# Designing a minibinder against a Penicillium lectin domain

The target is a ricin B lectin domain-containing protein from Penicillium.

Target sequence: MSLVPGVYRLRTAQPSSSGDMYMELKDGAKWSGVQLAKLKPTSAAQKWNLSKEQDQWILDNESQDNEVLSPLANNSNGQLFGSGLKSKENSILRWKLFQYEGGIWRIENVAFHDKVVDLQEGIAQPGQPIIIYPGRDETVDNQRWHLEKVED

Starting binder sequence: MLREFSARLEELSDRFDAAARAGDSREARRERRRLRRESRRLLRESRRYLRRLRREARRGDATPAVRREAERMGVVVFVVELLVEMVDQL

In silico complex, binder last:
């Protein structure tokens, strides 16, 4: 695995008639949901600082001082949100990244085994919720992400 | 009010982190009891505020700002619920 810590945009592998679509913290605001959006090149809300501790990753949104990608603790298949929880030891805030062929990544939650970052219903449109959902092994573009390193 | 609840949640989260690493001294046990009480108080207060916000958001003249605060406050309450559960496991 050769993923380098740093700032990335996360582009869904799901085809869209609206063009390339990216993971975004809604309004760049604390405690907001995570959704799909068209590229906004200057938006910090579409930039995620990936840091690694051992084999686990934390995805911290650049629009806020501390706002990390988190599912809901109730083990539901719900929208991901930005969490300002400061205890980074909690496995709910931690992710494992697995690379598939073609440089495509699966983003799996440590606390909720076999649940992954998922584009709800495979609909690649602006505003579509990005959720946590049981992972599927093959041929599901809505659970696959291109990690595009942001220069600077 | 969202900012105030957010700040209180962040403070308790820091104290949880410290309490989780603490040993089994008398001081550590007292802090865990305080943390349980304070996190439950935060939960009750944040739930009460969220209910008021949701009533306001249902009014026909509710502003987008009120609706956004209700949405974000819903997330805050959920994270407070998570914190309460984590504290209970100390």

All structures here are computer models of target and binder, and every binding outcome is predicted from them rather than measured.

## 1. V to I at position 75

V75, on the binder's third helix, rests against target W31 and F81. The sequence containing this swap is predicted to bind more loosely than the starting design, which remains the running best. Isoleucine touches the same aromatic rings, so the contacts do not explain the loss.

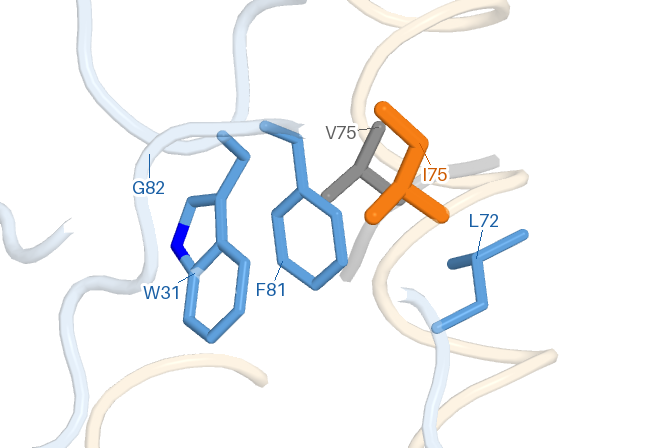
V to I at position 75 near target W31, L72 and F81, with the old side chain gray, the new one orange and target residues blue. Throughout, dashed lines are the polar contacts of just the one model drawn; a bond that most other predictions lack is treated as absent in the text.

## 2. S to G at position 6, R to K at 72, F to V at 78

On the binder's first helix, S6 hydrogen-bonds to and touches target W31. On the third, R72 forms a salt bridge with target D27, lies against W31 and hydrogen-bonds to S32, while F78 contacts target L72, A73, N74 and F81.

Together, the swaps appear to impair predicted binding and are dropped. The model finds no reliable placement for the binder, and no single swap can be blamed.

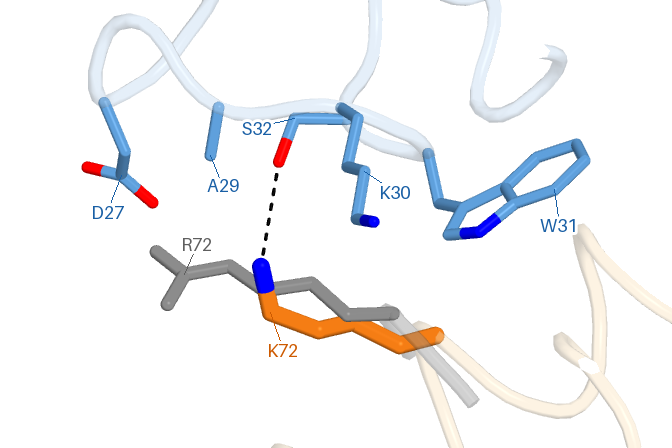
R to K at position 72, with target D27, W31 and S32.

## 3. R to N at position 72

Here only binder R72, the partner of target D27, W31 and S32, changes. The swap likely disfavors complex formation, and strongly. The binder's position becomes uncertain. Short, neutral asparagine probably cannot replace arginine, whose positive tip pairs with an acid while its long side chain lies along a ring.

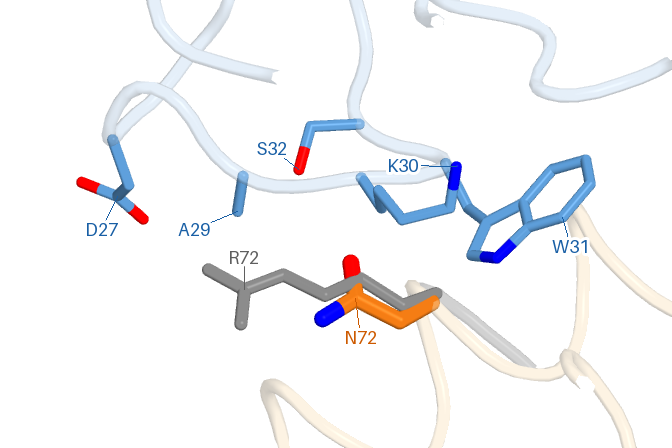
R to N at position 72, laid onto the earlier design's pose, near target D27, W31 and S32.

## 4. L to A at position 9, E to Y at 10, R to D at 72

Binder L9 touches target W31, E10 pairs with target K30 and leans on K86, and R72 pairs with target D27. Under this variant, interaction is predicted to be heavily disfavored. No dependable complex emerges. An aspartate could repel target D27, though the other swaps may contribute.

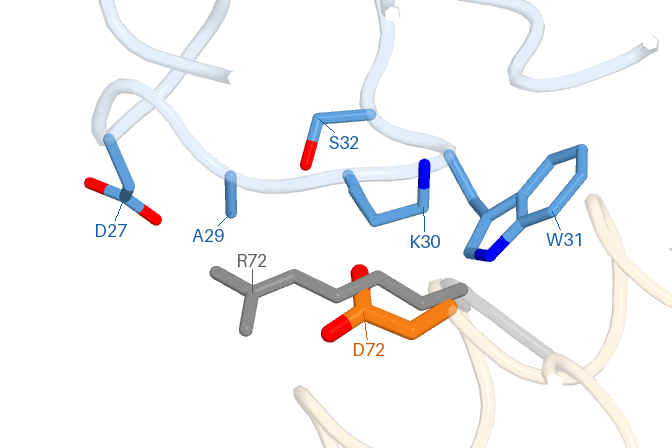
R to D at position 72, laid onto the earlier design's pose, near target D27 and K30.

## 5. L to I at position 9, R to W at 72, L to I at 82

Binder L9 and R72 both contact target W31, and L82, on the third helix, meets target A73 and I92. The variant is expected to lose much of its affinity. Its docking is unresolved. Tryptophan gives up the charge that suits target D27, but its effect cannot be separated from those of the isoleucines.

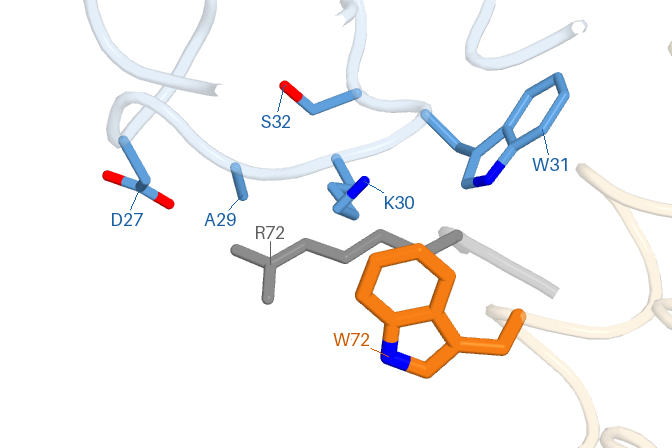
R to W at position 72, with target D27, W31 and S32.

## 6. M to V at position 86

Binder M86, late in the third helix, touches target N90. Our model suggests that the swap hinders recognition, so the starting design stays the running best. With no trustworthy pose, the cause is unclear, although valine is shorter than methionine and generally less suited to helices.

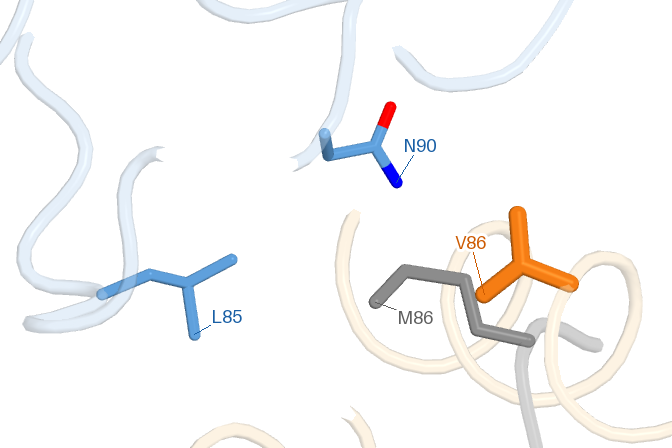
M to V at position 86, with target L85 and N90.

## 7. E to N at position 10

Binder E10 forms a salt bridge with target K30 and rests on K86. The sequence containing this swap is predicted to bind far more tightly and becomes the running best.

N10 hydrogen-bonds to the backbone of target G84 and K86 and nestles against L85 and K86. Its short amide, which can both donate and accept hydrogen bonds, seems to fit this loop well enough to outweigh the lost salt bridge.

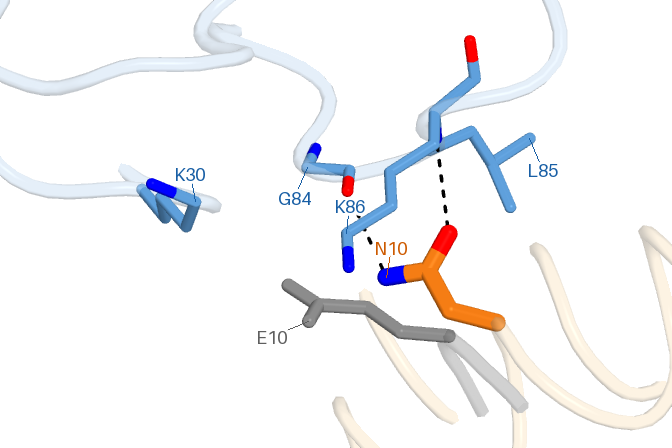
E to N at position 10, with target K30, G84, L85 and K86.

## 8. N to Q at position 10, D to E at 17, F to Q at 78

Binder N10 holds the backbone of target G84 and K86. D17, on the same helix, hydrogen-bonds to target S87 near the like-charged E89, and F78 now touches target L72 and N74.

These swaps appear to impair predicted binding severely and are discarded. Q10 keeps the bond to target K86 but loses G84, E17 only grazes target S87, and Q78 scarcely reaches target L72. The longer side chains at 10 and 17 may fit poorly, but none of the swaps is isolated.

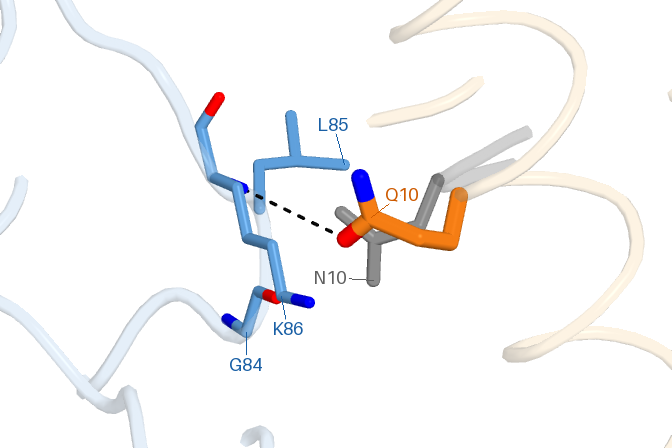
N to Q at position 10, with target G84, L85 and K86.

## 9. V to A at position 79

Binder V79, on the third helix, sits against target F81 and L85. The swap likely disfavors complex formation by a wide margin. A79 touches target W31 instead, and binder S6 no longer rests on that ring. Alanine is probably too small to fill this hydrophobic spot.

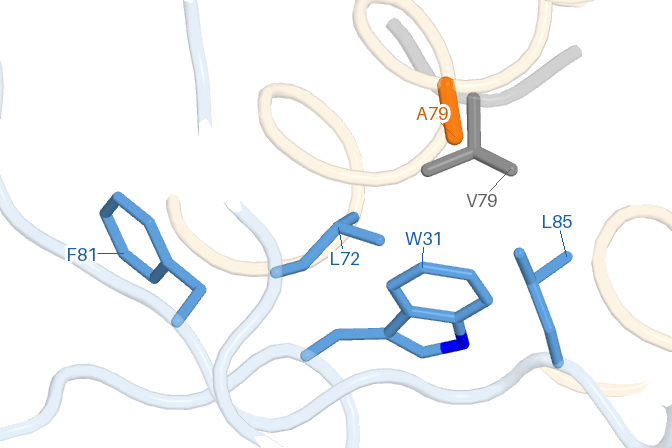
V to A at position 79, with target W31, F81 and L85.

## 10. R to Y at position 72

Binder R72 still engages target D27, W31 and S32. Under this variant, interaction is predicted to be strongly disfavored. Y72 hydrogen-bonds to target D27 and touches A29, W31 and S32, but the salt bridge is gone. As with asparagine, a neutral side chain seems a poor substitute here.

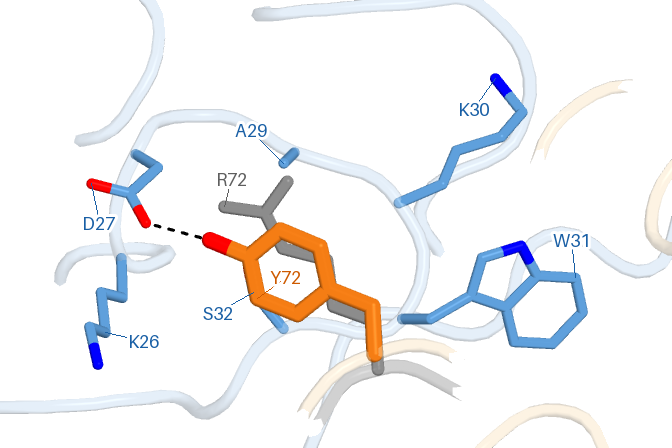
R to Y at position 72, with target D27, A29, W31 and S32.

## 11. S to D at position 6, V to F at 75, F to Q at 78

Binder S6 hydrogen-bonds to target W31, V75 touches target W31 and F81, and F78 touches target L72 and N74. The variant is expected to gain affinity, and it becomes the running best, with N10 retained.

D6 keeps the bond to target W31 and adds a salt bridge with K30. F75 spreads across target W31, S32, G33, L72 and F81, while Q78 touches L72. The new charge pair and the flat ring, which covers ground isoleucine did not, are plausible contributors, but the credit belongs to the set.

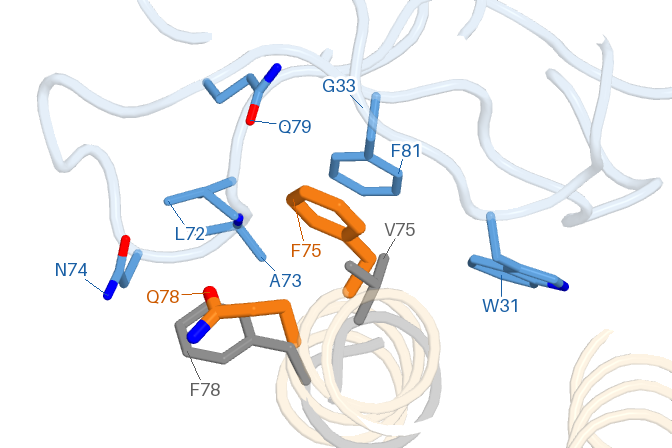
V to F at position 75 and F to Q at 78, with target W31, G33, L72, N74 and F81.

## 12. Q to H at position 78

Binder Q78 rests on target L72. Our model suggests that the swap has little effect on recognition, and Q78 stays. Histidine makes the same contact, although binder L9 loses touch with target L85. Position 78 seems to tolerate either polar side chain.

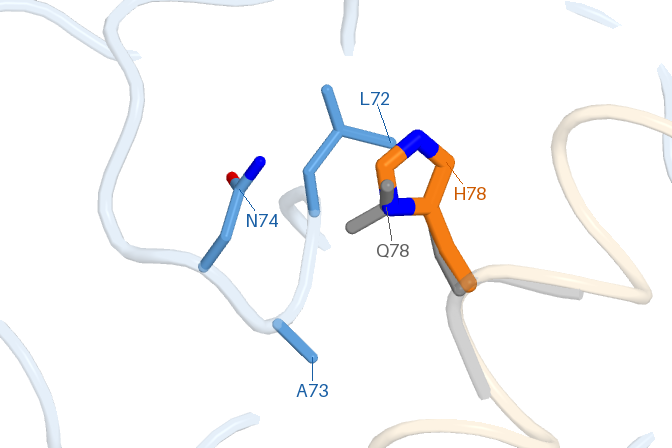
Q to H at position 78, with target L72, A73 and N74.

## 13. N to E at position 10

Binder N10 hydrogen-bonds to the backbone of target G84 and K86. The sequence containing this swap is predicted to bind about as tightly as the running best, which keeps N10.

E10 trades those bonds for a salt bridge with target K86. Binder D14 also reaches K86, while L9 leaves target L85. Asparagine's advantage in design 7 therefore seems to depend on context: with binder D6 now paired to target K30, glutamate may be free to make a useful pair with K86.

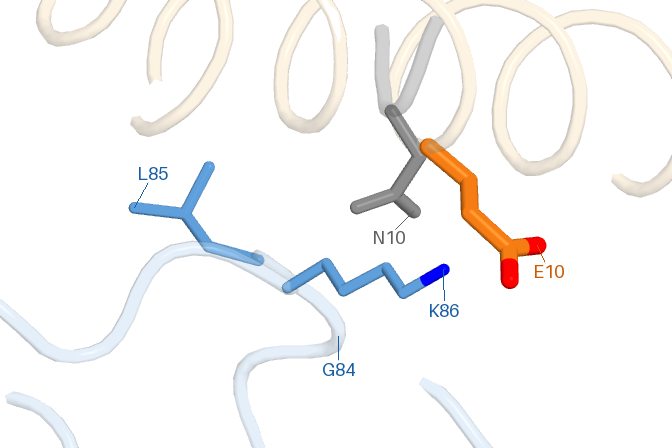
N to E at position 10, with target G84, L85 and K86.

## 14. N to V at position 10, E to K at 71, R to F at 72

Binder N10 bonds to the target backbone, while third-helix neighbors E71 and R72 form salt bridges with target K26 and D27, respectively. The swaps appear to impair predicted binding greatly. The model cannot place the binder with confidence. Valine and phenylalanine lack polar groups and lysine could repel target K26, so several losses may combine.

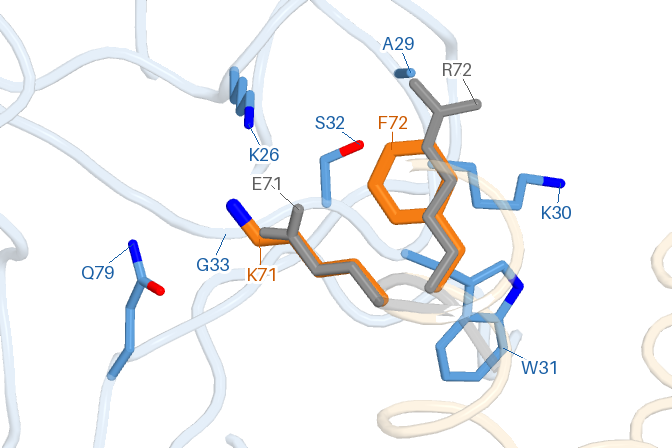
R to F at position 72 and E to K at 71, laid onto the earlier design's pose, near target K26, W31 and S32.

## 15. D to Q at position 6, L to V at 9, R to S at 72

Binder D6 pairs with target K30, L9 touches target W31 and L85, and R72 pairs with target D27. This combination likely disfavors complex formation markedly.

Q6 and V9 merely touch target W31, and S72 hydrogen-bonds to its backbone. Binder D17 also loses its bond to target S87. The missing salt bridges are a plausible cause, though the swaps cannot be judged separately.

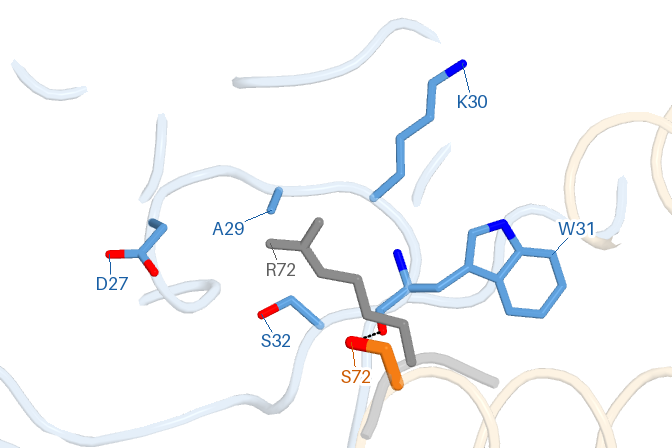
R to S at position 72, with target D27, W31 and S32.

## 16. S to R at position 13

Binder S13, on the first helix, only brushes target L85 and S87. Under this variant, interaction is predicted to be sharply disfavored, and the swap is rejected.

R13 presses on target L85, while binder L9 loses that contact and N10 loses its backbone bonds. Losing those contacts cost little in design 13, where others replaced them. Here, bulky arginine may crowd the loop without compensation.

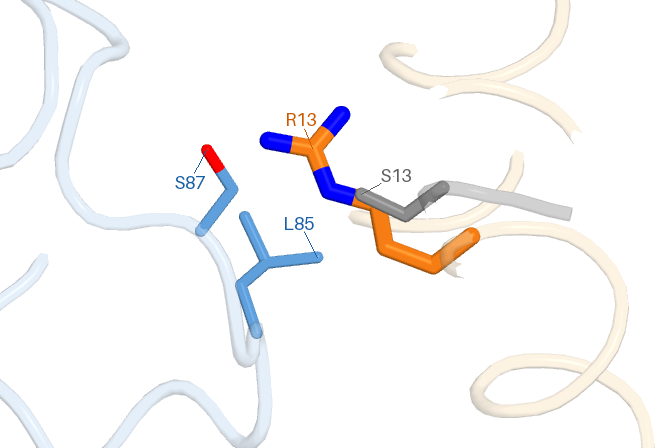
S to R at position 13, with target L85 and S87.

## The best design and what the target wants

Design 11 is the best overall, with a confidently modeled interface and far better predicted binding than the start. It carries S to D at position 6, E to N at 10, V to F at 75 and F to Q at 78.

Final binder sequence: MLREFDARLNELSDRFDAAARAGDSREARRERRRLRRESRRLLRESRRYLRRLRREARRGDATPAVRREAERMGFVVQVVELLVEMVDQL

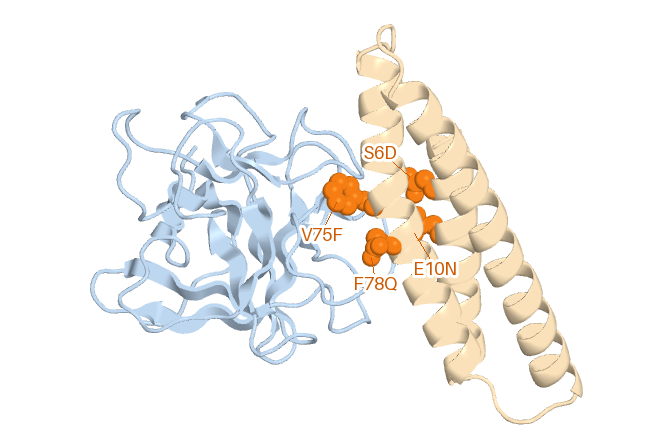
The whole final complex, with the target pale blue, the binder pale orange and side chains that differ from the start as orange spheres.

The predictions favor a binder whose first and third helices surround target W31 and cover nearby L72, F81 and L85. Binder L9, F75, V76 and V79 supply the hydrophobic surface. Shape seems to matter: phenylalanine at 75 belongs to the best design, whereas isoleucine there and alanine at 79 lower predicted binding.

Around this patch, the models favor complementary charges, with binder R72 facing target D27, D6 facing K30 and E71 facing K26. Arginine at 72 has the strongest support, since every design replacing it fares worse, including those that change nothing else.

Along the target's G84 to S87 loop, they favor asparagine at binder position 10, or glutamate in the final context, with a small residue at 13 and D17 bonded to target S87. Position 78 accepts glutamine or histidine. The predictions argue against losing R72, shrinking V79, placing valine at 86 or crowding position 13 with arginine.